# Fitting a nanobody to a peptidase C39-like domain

How can one binder satisfy a surface that mixes hydrophobic side chains, acidic loops and exposed backbone? Nonpolar groups need close packing, while polar groups need partners to replace the water they lose. That is the problem posed by this site on a peptidase C39-like domain-containing protein from Hyphomicrobiales.

Target sequence: MKVEFQGGLDGLCGMYALVNAFMLFGHTDGEKVLREACRALSQSRWPEVLTEGTTFGDMQRMAKRCKEKLHTKNMEIRYPFKKNVPGTNKQYWERFDEIFSDEDAVCAIIGIWEPAAHWIIAVHYDGHMLFVDSTAGRPVSRKRRSSLYAGKRKARPTQWLIDPQELIVFYQV

Starting nanobody: QVQLVESGGGLVQVGGSLRLSCVVSGSKYDAFFVGWYRQAPGKRREMVADIMQIFGPIYAGSVKGRFTISRDNAKKTSYLQMNNVKPEDTGVYYCRLTGRGTYWGQGTQVTVSS

The predicted pose of the binder on its target:
Amino acid sequence: MKVEFQGGLDGLCGMYALVNAFMLFGHTDGEKVLREACRALSQSRWPEVLTEGTTFGDMQRMAKRCKEKLHTKNMEIRYPFKKNVPGTNKQYWERFDEIFSDEDAVCAIIGIWEPAAHWIIAVHYDGHMLFVDSTAGRPVSRKRRSSLYAGKRKARPTQWLIDPQELIVFYQV
Amino acid sequence: QVQLVESGGGLVQVGGSLRLSCVVSGSKYDAFFVGWYRQAPGKRREMVADIMQIFGPIYAGSVKGRFTISRDNAKKTSYLQMNNVKPEDTGVYYCRLTGRGTYWGQGTQVTVSS
Repeated sequence: MKVEFQGGLDGLCGMYALVNAFMLFGHTDGEKVLREACRALSQSRWPEVLTEGTTFGDMQRMAKRCKEKLHTKNMEIRYPFKKNVPGTNKQYWERFDEIFSDEDAVCAIIGIWEPAAHWIIAVHYDGHMLFVDSTAGRPVSRKRRSSLYAGKRKARPTQWLIDPQELIVFYQV
Repeated sequence: QVQLVESGGGLVQVGGSLRLSCVVSGSKYDAFFVGWYRQAPGKRREMVADIMQIFGPIYAGSVKGRFTISRDNAKKTSYLQMNNVKPEDTGVYYCRLTGRGTYWGQGTQVTVSS
């Protein structure tokens, strides 16, 4: 997919992460995925989406619509921490690693709360789990796992604070 | 027991075209990164084209505009279309499937004759 956004009102990082997840499942038209994601949200949501980004609820609605409307039968979407949120950084990563010990777990989208609301994607590449902060059509930047903190204590200035509830896992079936 | 089988290599004249294929078997998963690499005699194996590096194809500078990588997920096949080939394109071409592990094909020889 080749969707480029520039400038200061870029609340679409969650949609880009979702497009990337669907492209990993074989879709070749990222704009089509993006259009279906957009159609999942009511008109009243758009000012907040553009200025503050998508919520976890927005992401769930978009993911469901994209899977259904794009007929992505080889994909199953799970929200493992929606009801049972890990209480510590250690517990979060232990459960994360257990999830990705399943060969069918392909990628995940992770919600970031600090320094700013953001969404990133985690994917296996070349035997490693990569944590990728991306925009459409641009070289991606990587985040080291040590730079991602999912605990209740204040993150160090060099760390991004994960919202531990906001994990979306995409399985191949 | 993932297996990758390349085909389509051979002799091609400078300026000509050749299409390489890589069929993946023994895997039930389509969501992998597929790449093409080549190795000339006495040189290291180098990336030629990679697909699914998140945002679509990436090419080595020396082949950009001449080679095109693609995939057919239903056939579990990756293709490398090689156009306007040059003598420096001679080498053994390997496909790579990567994700939580990395798998290589056996290689297929491409020889560009002047």

All structures and binding outcomes here are computational estimates, and none has been measured. Numbering is sequential along each chain, not by an antibody scheme, and residues belong to the nanobody unless marked as the target's. Each step mutates the incumbent, the best design so far, and is compared with it.

## The base of CDR3

Step 1. What does R96F do at the base of CDR3?

Prediction: Binding is greatly reduced. R96 forms a salt bridge with target D126 and a hydrogen bond to target Y125. Phenylalanine can supply neither, and the variant finds no reliable pose.

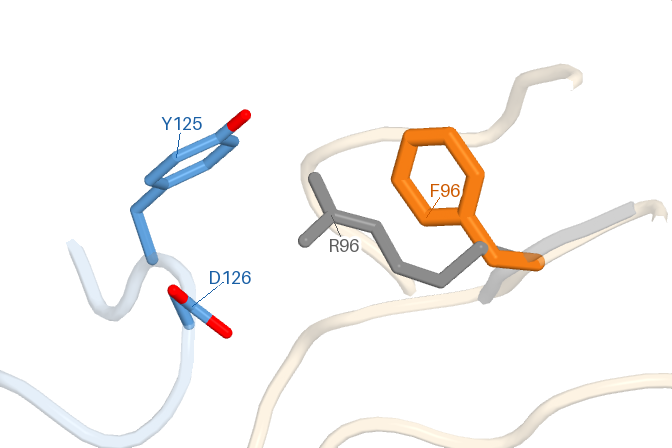
R96F near target Y125 and D126, with the old side chain gray, the new one orange and target residues blue. Each close-up shows one of several predicted models, with close polar atoms joined by dashes; the text goes by what most predictions agree on, which may be fewer bonds.

Step 2. How does R96K compare?

Prediction: Binding is essentially unchanged, and R96 stays. Lysine keeps the salt bridge to target D126 without the hydrogen bond to target Y125, suggesting that charge matters more.

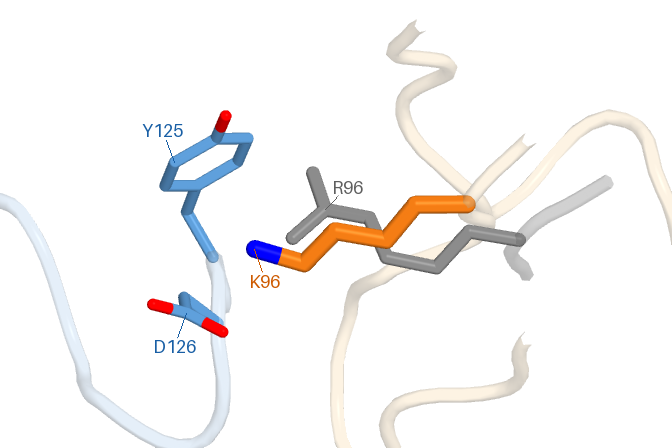
R96K near target Y125 and D126.

## CDR1 and the CDR3 turn

Step 3. What follows from A31F in CDR1?

Prediction: The calculation favors it, and it becomes the incumbent. A31 rests against target V106, whereas F31 only grazes target L24, and Y29 gains a hydrogen bond to the backbone of target E103. The ring's own contact explains little, so the loop may settle differently.

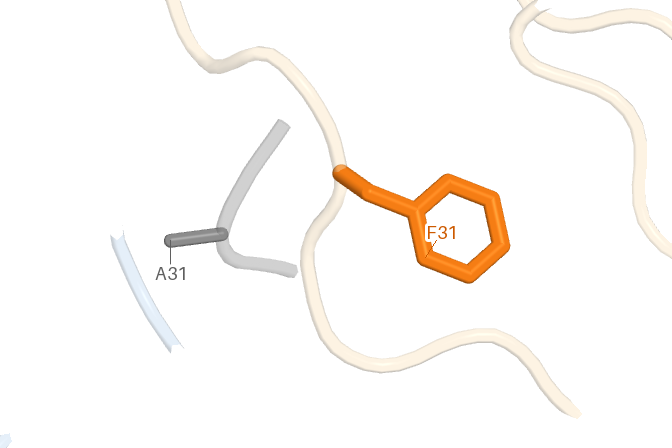
A31F, with no target residue near enough to draw.

Step 4. What happens with G99F in CDR3?

Prediction: The variant is expected to bind more weakly. G99 makes backbone hydrogen bonds with target D126 and G127. F99 trades these for packing on target V106 and H124, and T98 loses its backbone partner, target D126. A new salt bridge from K28 to target E103 apparently cannot compensate.

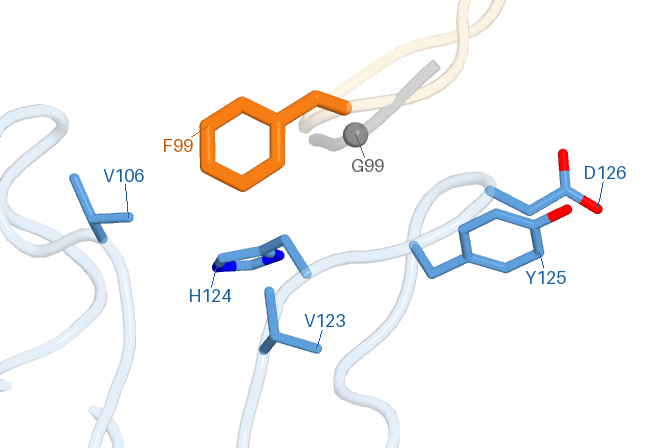
G99F near target V106, H124 and D126.

## Across the three loops

Step 5. How does Y29F+D30S+F55L fare?

Prediction: Binding stays about level, so the incumbent remains. F29 gives up tyrosine's contacts with target E103 and Q172, while position 30 switches its hydrogen bond from target N74 to the backbone of target L24. L55 keeps target V132 and V140 but loses target L130. Gains and losses may cancel.

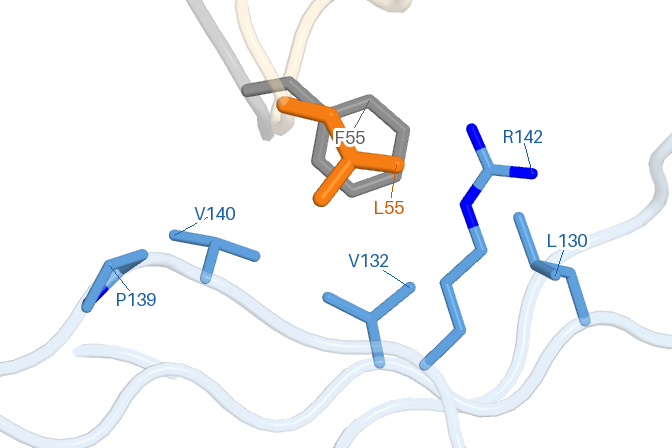
F55L near target L130, V132 and V140.

Step 6. What about R96S?

Prediction: The calculation disfavors it. Serine, short and neutral, loses arginine's hold on target Y125 and D126, and the pose shifts. Together with phenylalanine and lysine, this points to a need for a long, positive side chain.

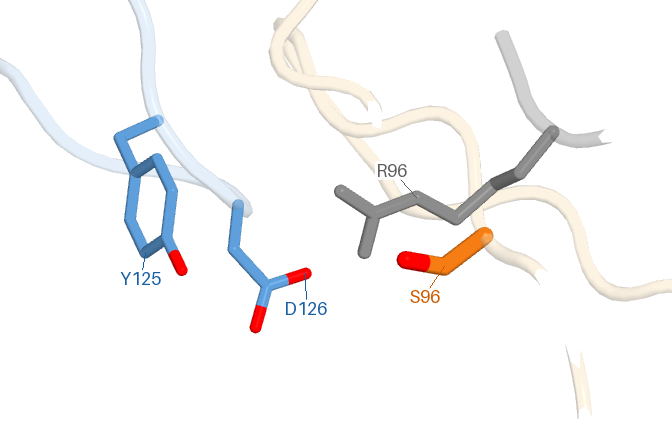
R96S near target Y125 and D126.

Step 7. What is the effect of D30Q+F32I+D50M?

Prediction: Binding is severely impaired. D30 hydrogen-bonds to target N74 and D50 to target Y125, while F32 has no stable contact. Methionine cannot replace that polar link well, but the variant has no dependable pose and the mutations cannot be separated.

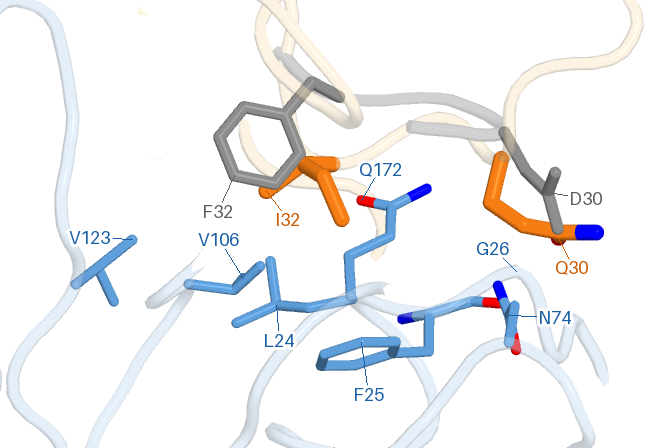
D30Q and F32I near target L24, N74 and V106.

Step 8. What does Y29D do in CDR1?

Prediction: It is computed to be highly unfavorable, with no convincing pose. Y29 hydrogen-bonds to the backbone of target E103 and lies against target Q172. Since phenylalanine is tolerated in step 5, the likelier problem is losing the ring or placing an acid near target E103 and D104.

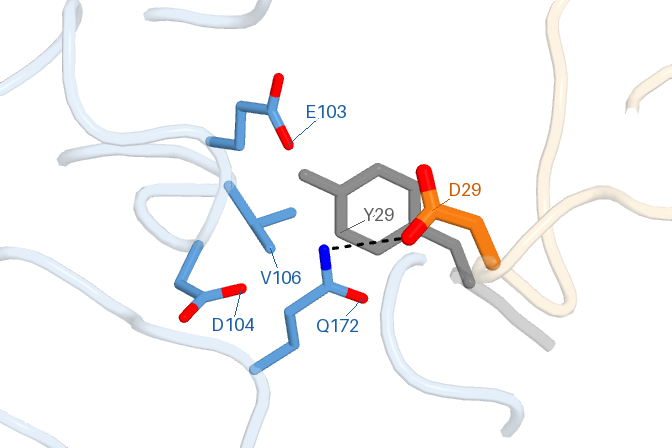
Y29D near target E103, D104 and Q172.

Step 9. How does F55Y+G99L+R100L perform?

Prediction: Binding drops sharply, and the complex cannot be placed reliably. In the incumbent, F55 covers target L130, V132 and V140, and R100 hydrogen-bonds to the backbone of target F100, D102 and A105. Leucine's side chain cannot donate such bonds, though the loss of G99 or the added hydroxyl at 55 may also contribute.

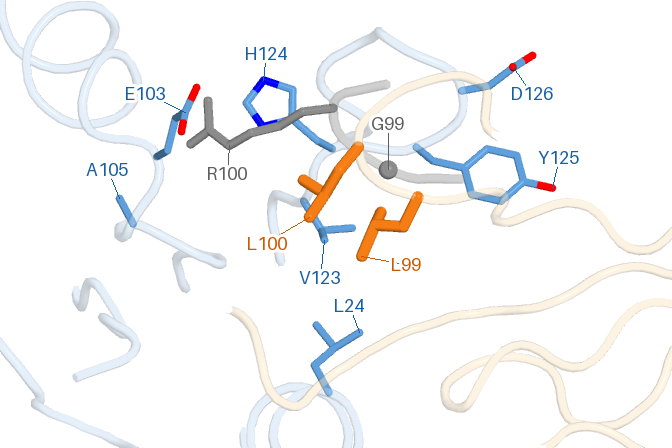
R100L and G99L near target E103, A105, H124 and D126.

Step 10. And T98V+G99H+R100M?

Prediction: The calculation strongly disfavors this set, giving no trustworthy pose. Valine lacks the hydroxyl of T98, which hydrogen-bonds to the backbone of target D126. Histidine adds bulk at G99, and methionine lacks arginine's donors. Any of these could be responsible.

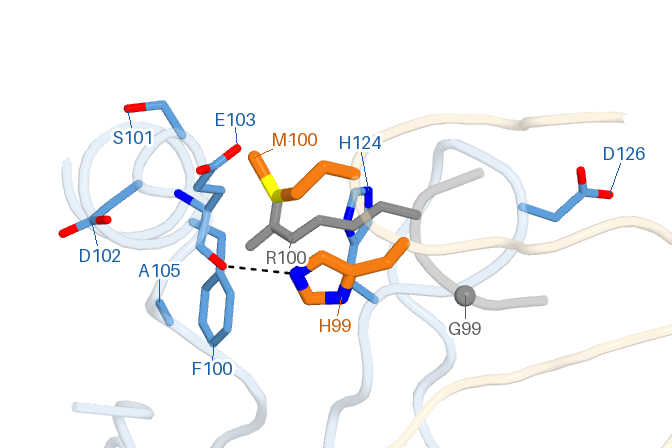
R100M and G99H near target F100, D102, A105 and D126.

Step 11. What does F32I do alone?

Prediction: Binding is reduced. Neither residue touches the target consistently, so contacts do not explain the result. The ring may support the shape of CDR1.

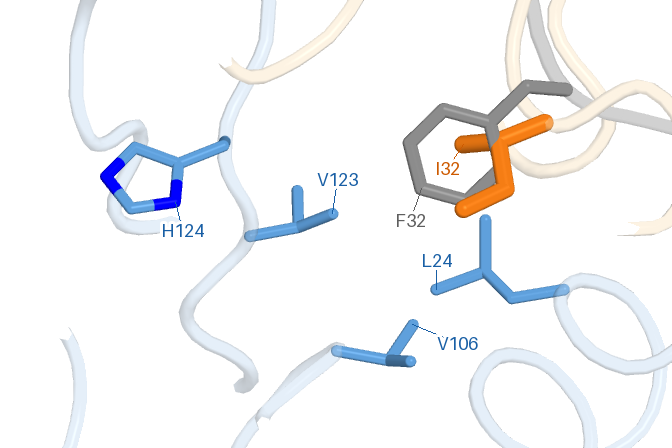
F32I near target L24, V106 and H124.

Step 12. What comes of G99I?

Prediction: Much weaker binding is expected, and no credible pose emerges. As with phenylalanine, adding a side chain probably crowds or reshapes the turn that meets the backbone of target D126 and G127.

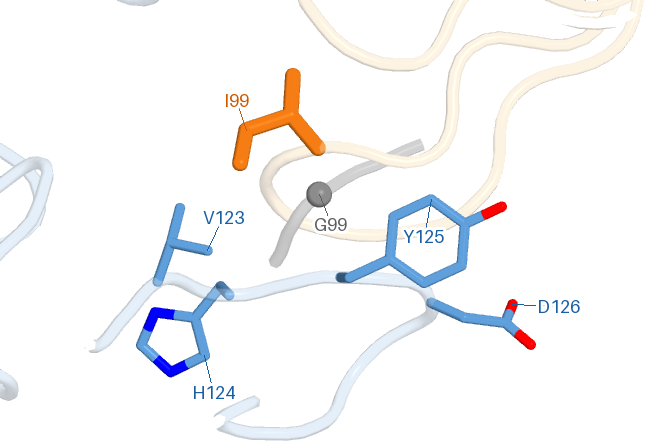
G99I near target H124, Y125 and D126.

## CDR2 and its neighbors

Step 13. How does I54L fare in CDR2?

Prediction: It is computed to be unfavorable. Both isomers lean on target N20, but R96 loses its salt bridge to target D126. The local contacts offer no clear reason.

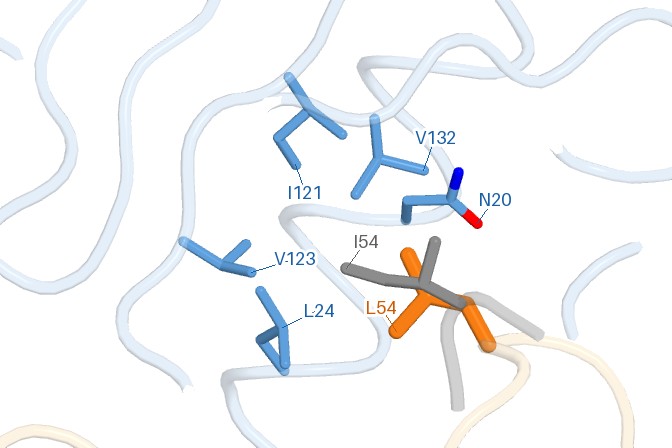
I54L near target N20, L24 and V123.

Step 14. What results from Y29F+F32Y+Q53P?

Prediction: Binding improves, and the whole set joins A31F in the incumbent. F29 drops its contacts with target E103 and Q172, while F31 now reaches target Q172. Y32, like F32, makes no lasting contact, and P53 only brushes target M23, where glutamine packs. Proline may stiffen CDR2, but no single mutation can be credited.

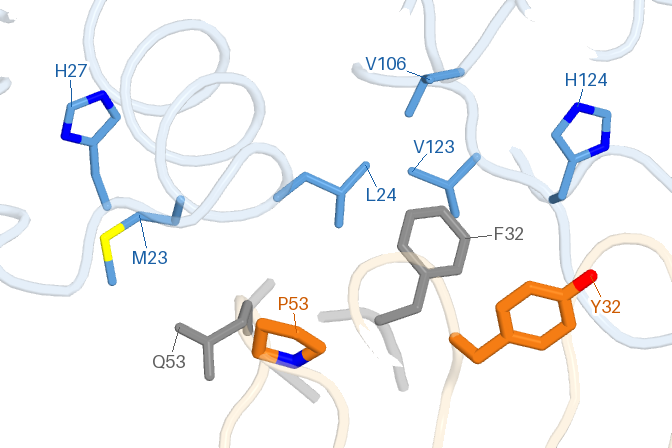
Q53P and F32Y near target M23, L24 and V106.

Step 15. What does I54F do?

Prediction: The variant is expected to bind more tightly and becomes the incumbent. I54 touches target N20 and L24, and F54 extends that reach to target I121, V123 and V132. P53 also gains target Y125 and L130. The ring probably fills hydrophobic space that isoleucine and leucine leave open, outweighing hydrogen bonds lost from R100 to target H124 and from T102 to target D126.

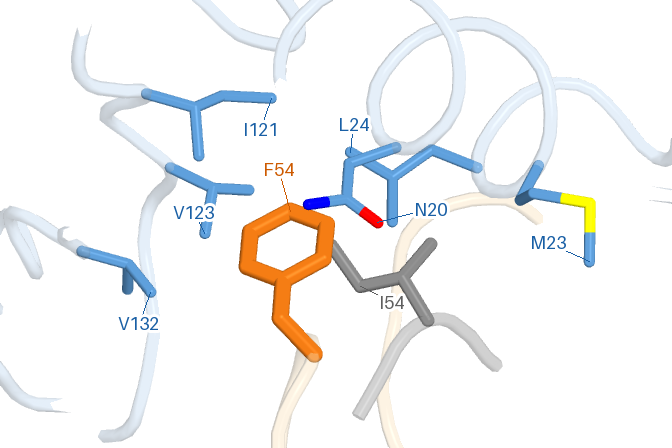
I54F near target N20, L24, I121, V123 and V132.

Step 16. What happens with M52N?

Prediction: Binding is much reduced. M52 lies against target Y125, and the shorter, polar asparagine loses that contact. P53 and F55 also lose some packing, and the R96 salt bridge disappears despite hydrogen bonds gained in CDR3. Methionine may help seat the whole loop.

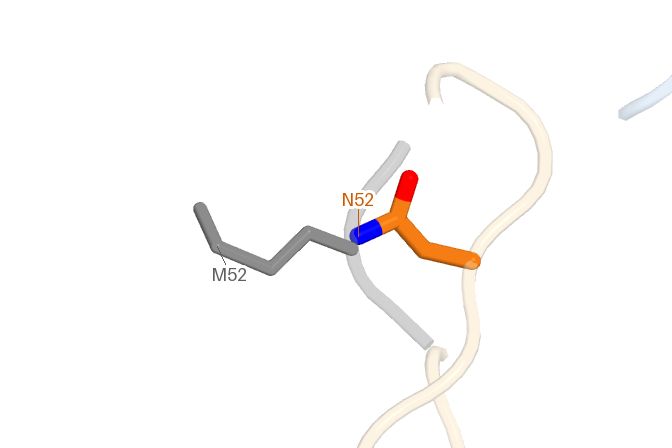
M52N, with no target residue within drawing range.

Step 17. What is the outcome of F54I+P57T+I58E?

Prediction: The calculation disfavors it, and the incumbent stands. E58 gains a salt bridge to target R142, and position 57 stays clear of the target. I54 gives up target I121, V123 and V132, which step 15 suggests is the main cost.

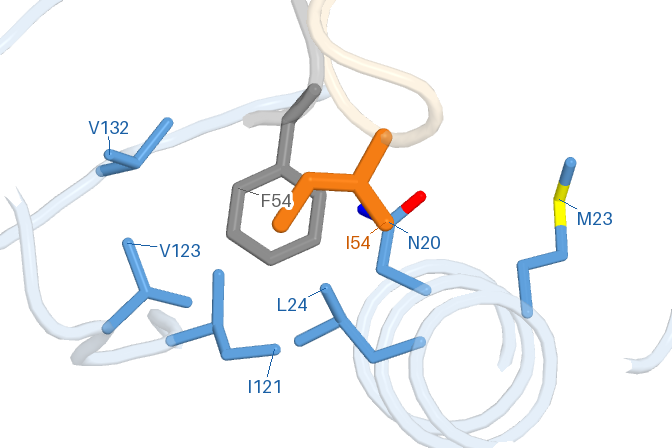
F54I near target L24, I121, V123 and V132.

## The whole interface

The best design carries Y29F+A31F+F32Y+Q53P+I54F. It is predicted to bind far more tightly than the starting nanobody, with moderate confidence in the modelled interface.

Final nanobody: QVQLVESGGGLVQVGGSLRLSCVVSGSKFDFYFVGWYRQAPGKRREMVADIMPFFGPIYAGSVKGRFTISRDNAKKTSYLQMNNVKPEDTGVYYCRLTGRGTYWGQGTQVTVSS

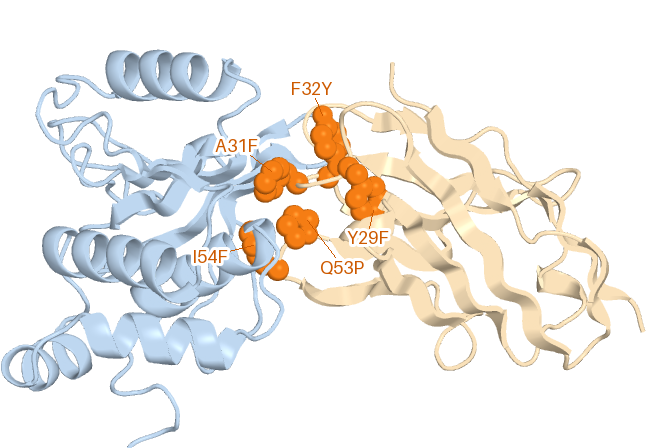
The final complex, with the target pale blue, the nanobody pale orange and mutated side chains as orange spheres.

The predictions favor broad nonpolar packing from CDR1 and CDR2. An aromatic ring at 54 covers target L24, I121, V123 and V132, and another at 31 meets target L24, F25, V106 and Q172. F33, M52 and P53 gather around target Y125, which also hydrogen-bonds to D50, while F55 extends to target V140.

In CDR3, they favor a positive side chain at 96 for target D126 and glycine at 99 for backbone pairing. T98 and R100 supply further hydrogen bonds to the target's backbone, although neither is tested alone.

The changes they disfavor are neutral replacements at 96, bulk at 99, an acid at 29, a short polar residue at 52, and branched aliphatic side chains in place of the rings at 32 and 54.